Recognition of a bacterial DUF2200 protein by a designed nanobody

The target is a bacterial DUF2200 domain-containing protein. Its binding site is largely helical, with adjoining loops, and mixes nonpolar and aromatic side chains with charged ones, mostly arginine and lysine. All structures and binding effects described here are predicted by computation, and none has been measured.

Target sequence: MAPHRIFGMTFASIYPHYVAKVERKGHTVEELHTVITWLTGYDEAGIAQTLADERTMEDFFAQAPAMNPHTGLITGVICGVRVEEIEDPLMQQIRWMDKLVDEVARGKKMTSILRAPAA

Starting nanobody (VHH): EVQLLESGGGEVQPGGSLRLSCAASGFTVSVYGMSWYRQAPGKQREWVSTIAIDGVTFYAESVKGRFTISRDNAKNTLYLQMSSLRAEDTAVYYCAAADPLDSLYNPEYRGDPEYWGQGTLVTVKP

A model of the two together, with the target as the first chain:
């Protein structure tokens, strides 16, 4: 499996597109950061650091403080691909983030976006 | 209001060339994945070409080597330079804008682009 070119792109180069996506649908950077934090464990300072040091998408996920243990509950289609069917671990991590950001933009309830096991 | 307005279509002989333009308003072309699609009479719409937000271009196999997608950010305009035209290239050509990250990953497996133009007719004489 050849490395995808997005692996070497910086998170700083991708982040403005996430912001634009949620904001043009009437949603906020706070909501965007909520899903990033839930997925990766980066807090506000961590997110700021990942933007400032221009780390790649590969490094962004490799250095994530705490990938959420419930990522296996993230299912569905993004960009024509079912996220649960992605085999490359890094591509899947990127697509998990893409899926959650898309759900923010579509106005899903935060309680539904942040997956949790049934009580 | 977002609008995409195609122009440059017309009649051409086989082997000829045309340049299509798509003027965008209400958004900046460089922040979307920009694509051309076409629909021949009685056929399903098919993807032709994409230029991703990072400027990397992709082409359907049927047009590779004959068509060139480009954009002019200063004019907020997308182009399709078509050469070596064939009868099977006859179609209405549409420009489309899609989620910027979709075009980086998988330009051919597009869901529904967010915005579409009205189309411009290209006719390549038999």
């Amino acid at each position: 499996m050849a490395p995808h070119r997005i692996f070497g792109m910086t998170f700083a180069s991708i982040y403005p597109h996430y912001v634009a996506k949620v904001e043009r649908k009437g949603h906020t950077v706070e909501e965007l950061h909520t899903v990033i934090t839930w997925l990766t464990g980066y807090d506000e300072a961590g997110i700021a650091q990942t933007l400032a040091d221009e780390r790649t998408m590969e490094d962004f996920f490799a250095q994530a403080p705490a990938m959420n243990p419930h990522t296996g509950l993230i299912t569905g289609v993004i960009c024509g691909v079912r996220v649960e069917e992605i085999e490359d671990p890094l591509m899947q991590q990127i697509r998990w983030m893409d899926k959650l950001v898309d759900e923010v933009a579509r106005g899903k309830k935060m309680t539904s976006i942040l997956r949790a096991p049934a009580a | 209001e977002v609008q995409l307005l195609e122009s440059g279509g017309g009649e051409v002989q086989p082997g000829g060339s045309l340049r299509l333009s798509c003027a965008a308003s209400g958004f900046t072309v460089s922040v979307y994945g920009m694509s051309w699609y076409r629909q021949a009479p009685g056929k399903q719409r098919e993807w032709v070409s994409t230029i991703a937000i990072d400027g990397v271009t992709f082409y359907a196999e049927s047009v590779k080597g004959r068509f060139t997608i480009s954009r002019d950010n200063a004019k907020n305009t997308l182009y399709l330079q078509m050469s070596s035209l064939r009868a099977e290239d006859t179609a209405v050509y549409y420009c489309a804008a899609a989620d910027p990250l979709d075009s980086l990953y998988n330009p051919e497996y597009r869901g529904d682009p967010e915005y579409w133009g009205q189309g411009t007719l290209v006719t390549v004489k038999p």

Residues are numbered sequentially along each chain, without an antibody numbering scheme. At the outset, the binder's V31, I53 and P100, from CDR1, CDR2 and CDR3 respectively, gather around target H17. Binder D54, D99 and E114 pair with basic target residues, while L101, L104 and Y105 of CDR3 supply further packing. Each mutant is compared with the parent sequence, meaning the best design up to that point.

1. V31->I + L101->F is predicted to improve binding. In CDR1, isoleucine keeps valine's contact with target H17 and also reaches A20. In CDR3, phenylalanine retains leucine's packing on target I14 and Y18 and adds H17 and K21, although binder P100 and D102 lose their respective contacts with target H17 and C79. The larger nonpolar side chains probably cover the helical surface more fully, but their contributions cannot be separated. Both enter the parent sequence.

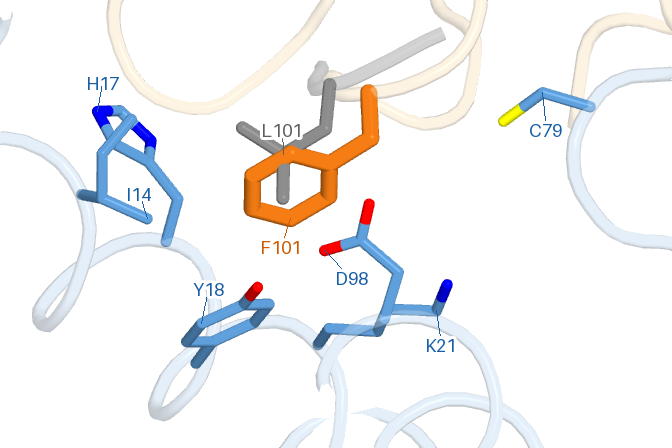
L101->F is shown with the old side chain in gray, the new one in orange, and target I14, H17, Y18, K21, C79 and D98 in blue. Dashes in these pictures mark polar contacts in a single prediction; the text counts only contacts that most of the models share.

2. For F101->Y + Y105->R, the predicted effect is strongly negative. The mutant cannot be placed reliably on the target. In the parent sequence, binder Y105 lies against target I6, I94, R95 and D98 and forms a hydrogen bond with D98. Arginine would remove that ring and bring positive charge near target R95, while tyrosine at binder position 101 adds a hydroxyl that may be costly to bury. Either could be responsible, and neither is kept.

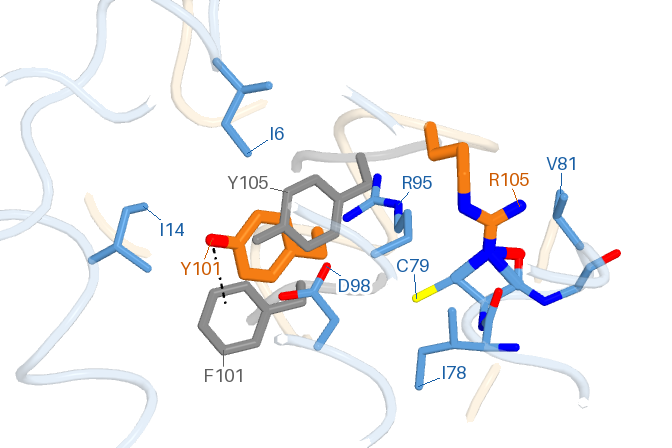
Y105->R + F101->Y is shown with target residues including I6, I14, C79, R95 and D98.

3. S103->W leaves predicted affinity essentially unchanged. Serine at this CDR3 position only grazes target R5, and the much larger tryptophan does no more, while binder F101 loses its contact with target K21. The added bulk seems to find no surface to cover, and serine stays.

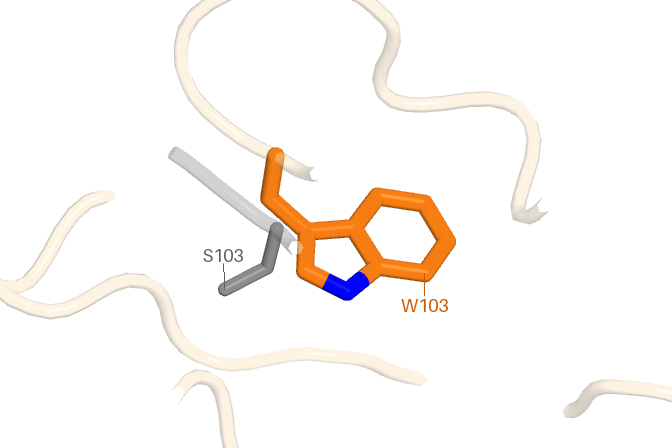
S103->W is shown with no target residue near enough to be drawn.

4. V56->H + F101->Y + L104->R underperforms severely in silico, yielding no dependable model of the complex. In the parent sequence, V56 of CDR2 rests on target R5, and L104 of CDR3 touches target M9 while making a backbone hydrogen bond to R5. An arginine beside target R5 could be repelled, but the histidine and the recurring tyrosine are also suspects. The mutant is set aside.

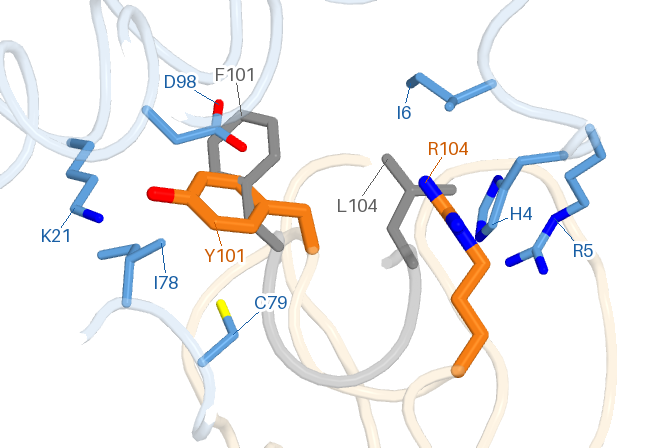
F101->Y + L104->R is overlaid on the parent sequence's pose, with target residues including H4, R5, I6, K21 and D98.

5. Predicted affinity is much lower with Y32->I + F101->Y, and the binding geometry becomes uncertain. The CDR1 mutation removes a ring that lies against target R24, and the CDR3 mutation alters the ring that meets target I14, H17, Y18 and K21. Suspicion of the extra hydroxyl grows, although it again comes with another change. The parent sequence stands.

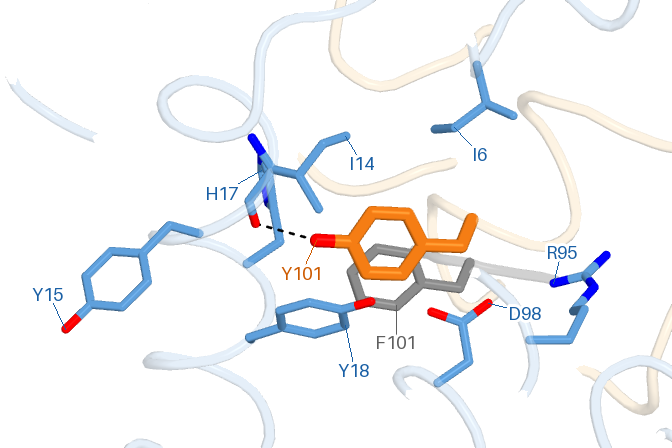
F101->Y is shown with target residues including I14, Y15, H17, Y18 and D98.

6. V56->D + Y105->E is predicted to impair binding greatly and is not retained. No credible bound arrangement emerges. Acidic side chains might seem suited to target R5 and R95, which binder V56 and Y105 respectively touch. However, glutamate gives up tyrosine's broad packing face and would sit near the acidic target D98. Those costs, or the loss of valine's packing, may outweigh any attraction.

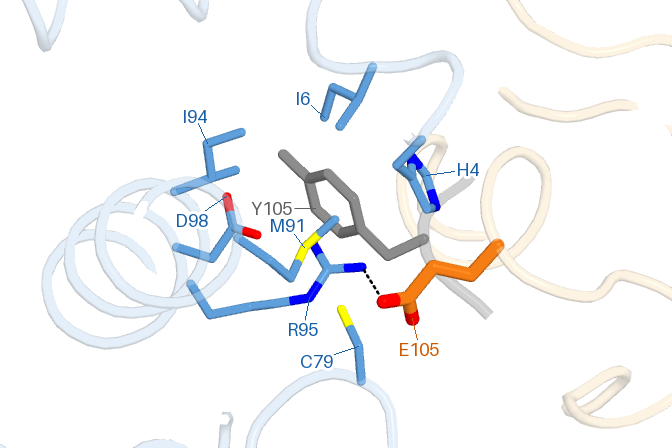
Y105->E is shown with target H4, I6, C79, M91, I94, R95 and D98.

7. Y32->T + L104->G + Y109->T has a large negative predicted effect, leaving the nanobody without a well-defined placement. Each mutation shrinks a contacting side chain: binder Y32 meets target R24, L104 meets target M9, and Y109 in CDR3 covers the target loop at C79 and G80. Lost packing is a plausible cause, and glycine may also loosen CDR3. None is carried forward.

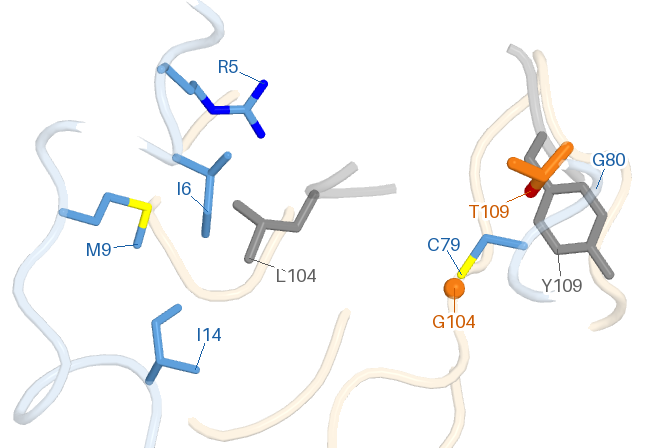
L104->G + Y109->T is superimposed on the parent sequence's pose, with target R5, I6, M9, I14, C79 and G80.

8. E114->W outperforms the parent sequence in silico by a wide margin. Glutamate at this CDR3 position forms salt bridges with target R24 and K25, whereas tryptophan packs against K21 and R24. Elsewhere, binder I31 gains contact with target P16 and a backbone hydrogen bond to H17, binder P100 returns to target H17, and binder Y32 eases away from target R24. Exposed salt bridges often contribute little because water competes for the charges, so an indole lying along the long lysine and arginine side chains may be worth more. W114 joins the parent sequence.

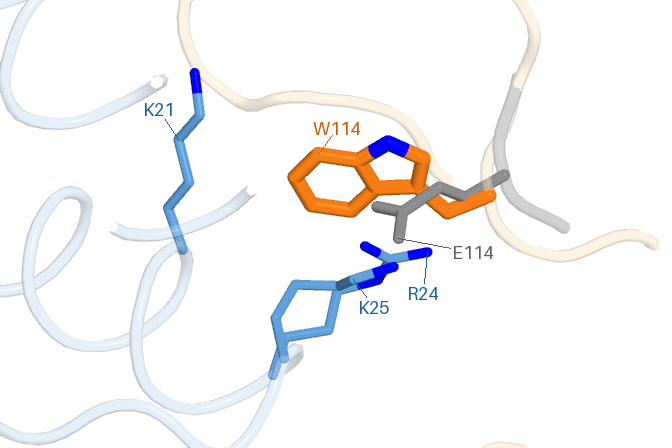
E114->W is shown with target K21, R24 and K25.

9. With Y32->D + P100->Q + F101->W, predicted affinity is far lower, and no trustworthy complex forms in the model. Binder Y32 now only brushes the target, but P100 rests on target H17 and F101 fits against the same helical surface. Replacing proline may relax a useful loop shape, tryptophan may be too large, and aspartate could disturb CDR1. All are discarded.

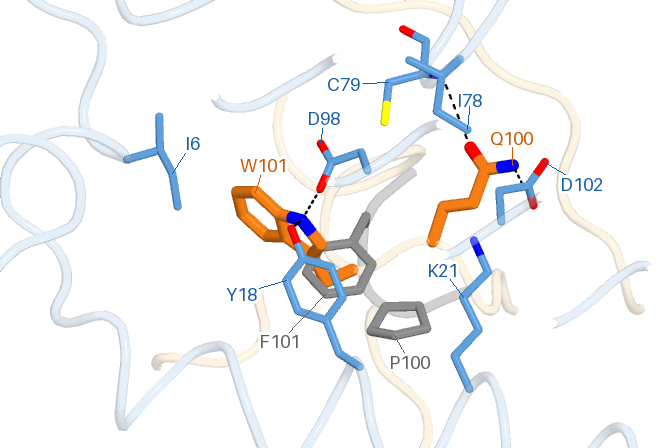
F101->W + P100->Q is shown with target residues including Y18, K21, C79, D98 and D102.

10. The predicted effect of L104->F is neutral. Phenylalanine preserves leucine's contacts with target I6 and M9 and its backbone hydrogen bond to R5, adding packing on H4 and R5 and a backbone hydrogen bond to H4. Meanwhile, binder D99 and F101 stop packing against target K21. Gains and losses may cancel, and the parent sequence keeps leucine.

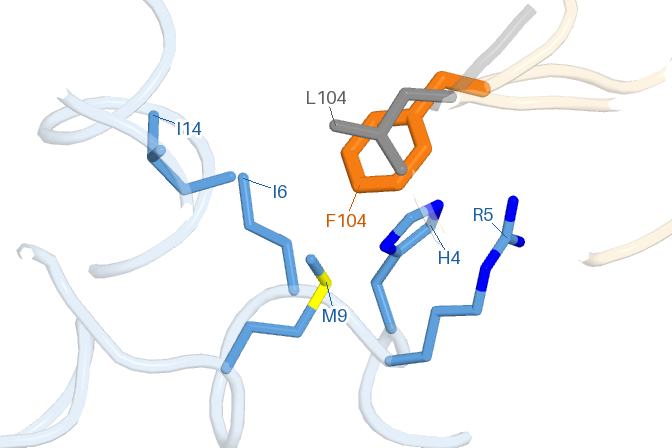
L104->F is shown with target H4, R5, I6, M9 and I14.

11. F58->W performs about as well as the parent sequence in silico. Either ring at this CDR2 position merely skims target R5, and in the mutant binder D54 no longer touches target M9. The position appears too peripheral to benefit from a larger ring, so phenylalanine remains.

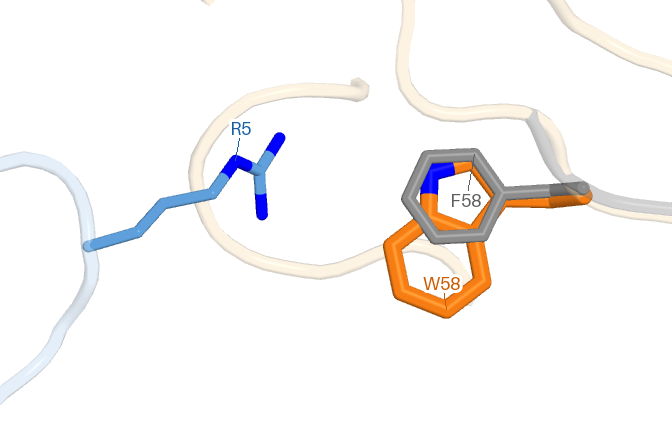
F58->W is shown with target R5.

12. L104->F + E108->R is predicted to impair binding. Binder F104 again spreads over target H4, R5, I6 and M9, and binder F101 again loses target K21. Position 108 in CDR3 makes no lasting target contact with either side chain. Because L104->F alone is neutral, the charge reversal or the combination is the likely cause, perhaps through longer-range repulsion from this basic site. The pair is not adopted.

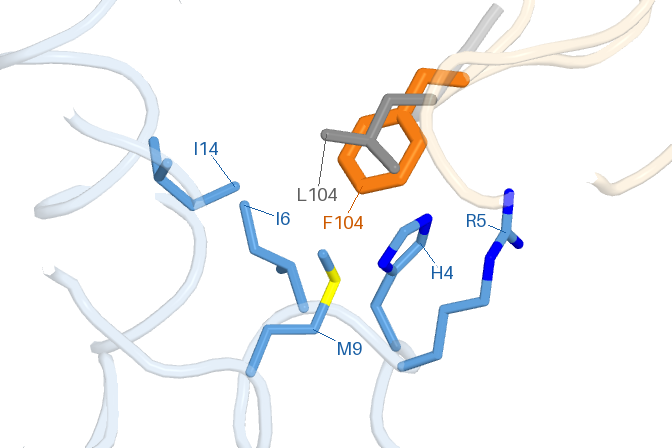
The L104->F mutation of this pair is shown with target H4, R5, I6, M9 and I14.

13. I53->L + D54->S + F58->S underperforms heavily in silico, and its position on the target is unresolved. These CDR2 mutations reshape the side chain touching target H17, remove the aspartate that pairs with target R5 and touches M9, and take away a peripheral ring. Loss of the salt bridge is an appealing explanation, but this mutant does not isolate it. The parent sequence is retained.

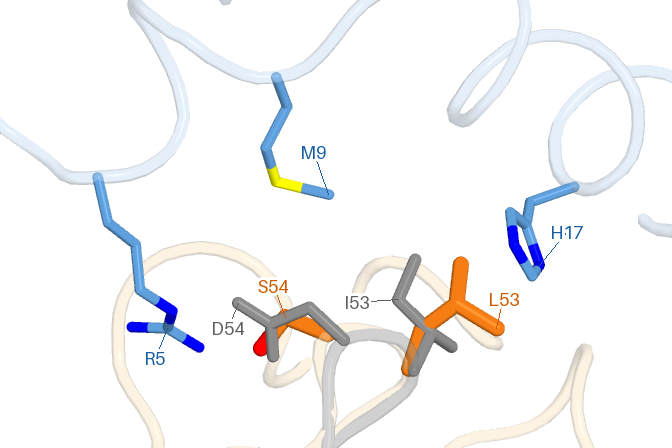
D54->S + I53->L is laid onto the parent sequence's pose, with target R5, M9 and H17.

14. Predicted affinity is lower for V29->I + L104->F. Binder F104 makes its familiar contacts with target H4, R5, I6 and M9, and neither valine nor isoleucine at CDR1 position 29 steadily engages the target. The contacts do not explain the decline, though the neutral result for L104->F alone points to V29->I or the pairing. Neither is kept.

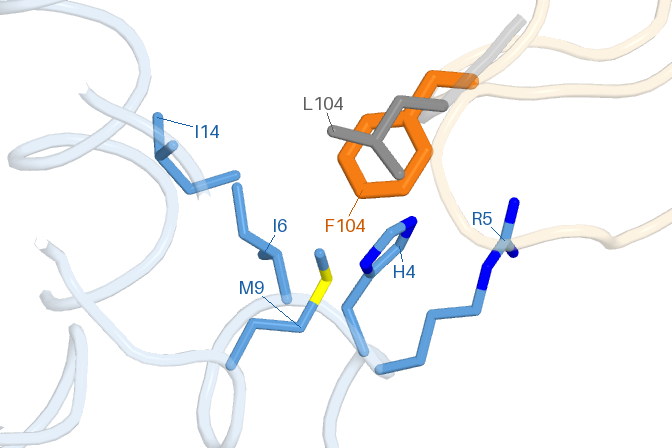
L104->F in this double mutant is shown beside target H4, R5, I6, M9 and I14.

15. For S30->L + I31->S + Y109->W, the predicted effect is sharply negative. Binder I31 packs against target P16, H17 and A20 and makes a backbone hydrogen bond to H17, whereas serine scarcely reaches H17. Binder position 30 remains marginal, and W109 covers target C79 and G80 as tyrosine does. The loss of nonpolar bulk at position 31 is therefore the likeliest cause, though it is not tested alone. The mutant is dropped.

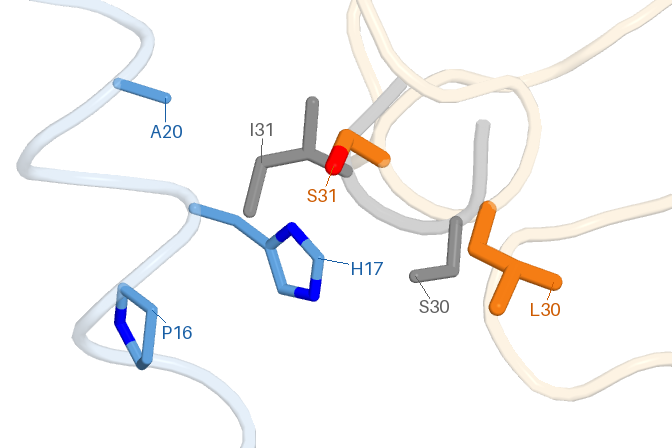
I31->S + S30->L is shown with target P16, H17 and A20.

16. T28->S + L104->F + R110->L is predicted to improve binding. Binder F104 covers target H4, R5, I6 and M9, now without the backbone hydrogen bond to R5. CDR3 also engages target C79 more closely: binder D102 and Y105 pack against it, and N106 forms a hydrogen bond to its backbone. In exchange, Y105 gives up target I6 and I94 and its backbone hydrogen bond to H4. Binder positions 28 and 110 have no steady target contact before or after, so one or both may act indirectly on loop shape, possibly together with F104. All three mutations pass into the parent sequence.

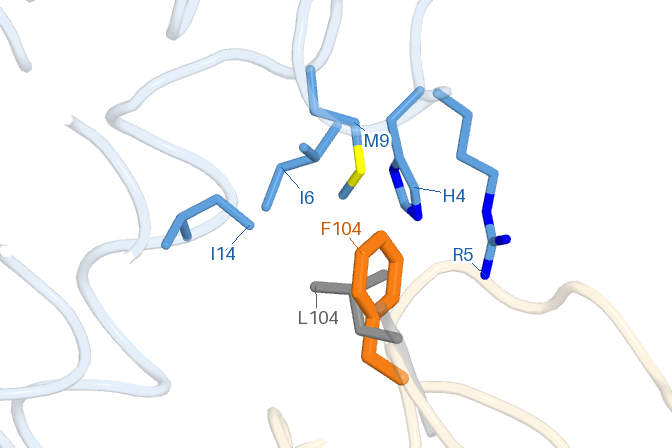
L104->F in this triple mutant is shown with target H4, R5, I6, M9 and I14.

17. I31->M + Y32->F + F101->Y has much lower predicted affinity and no reliable bound structure. Flexible methionine replaces the branched side chain on target P16, H17 and A20, while binder position 32, only lightly touching target A20 and R24, loses its hydroxyl. Every mutant containing F101->Y fares very poorly, which suggests that its surroundings cannot accommodate a hydroxyl, although the mutation never appears alone. The parent sequence is unchanged.

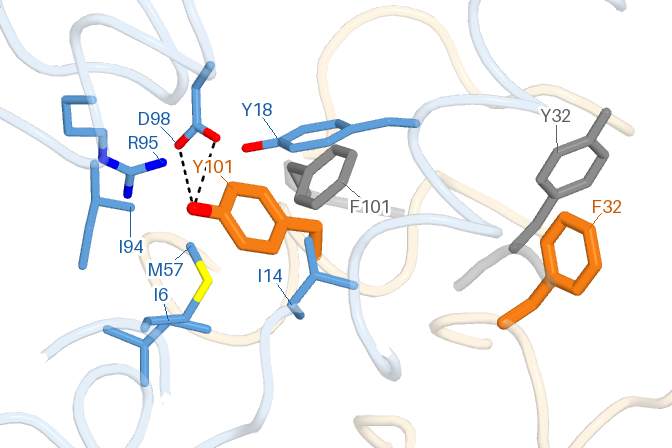
F101->Y + Y32->F is shown with target residues including I6, I14, Y18, R95 and D98.

The best design overall is mutant 16, which carries T28->S + V31->I + L101->F + L104->F + R110->L + E114->W relative to the start. It far outperforms the starting nanobody in silico, and its interface is predicted with confidence.

Final sequence: EVQLLESGGGEVQPGGSLRLSCAASGFSVSIYGMSWYRQAPGKQREWVSTIAIDGVTFYAESVKGRFTISRDNAKNTLYLQMSSLRAEDTAVYYCAAADPFDSFYNPEYLGDPWYWGQGTLVTVKP

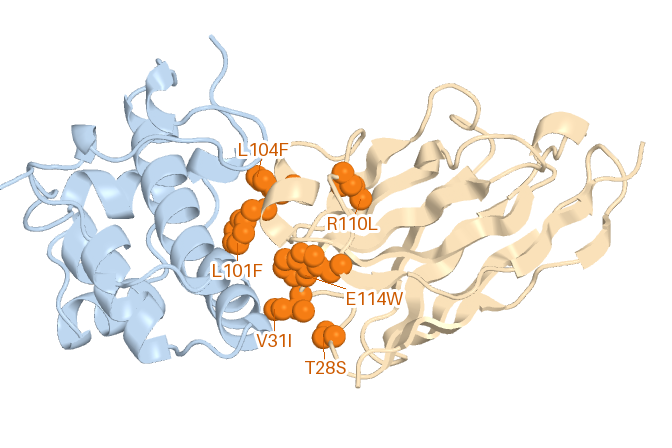
The whole final complex is shown with the target in pale blue, the binder in pale orange, and side chains that differ from the start as orange spheres.

Against this target, the predictions favor well-fitted nonpolar and aromatic packing along the helical surface from I14 to R24. On the binder, that means isoleucine at 31 against target P16, H17 and A20, phenylalanine at 101 against target I14, H17, Y18 and K21, and I53 and P100 around target H17. Tryptophan at binder position 114, lying on target R24, gives the clearest individual gain and shows that a basic patch need not be met with an acid.

Elsewhere, the favored binder has leucine or phenylalanine at 104 for the target's N-terminal segment, and tyrosine at 105 against target H4, C79, M91 and R95. It keeps the aspartates at 54 and 99 that pair with target R5 and K21, along with hydrogen bonds from N106 to target C79 and from Y115 to target R24. Extra bulk at binder positions 58 and 103 brings no predicted benefit. On the less direct evidence of combined mutations, the predictions disfavor tyrosine or tryptophan at 101, charged residues at 104 or 105, arginine at 108, small residues at 31 or 104, and removal of the acid at 54.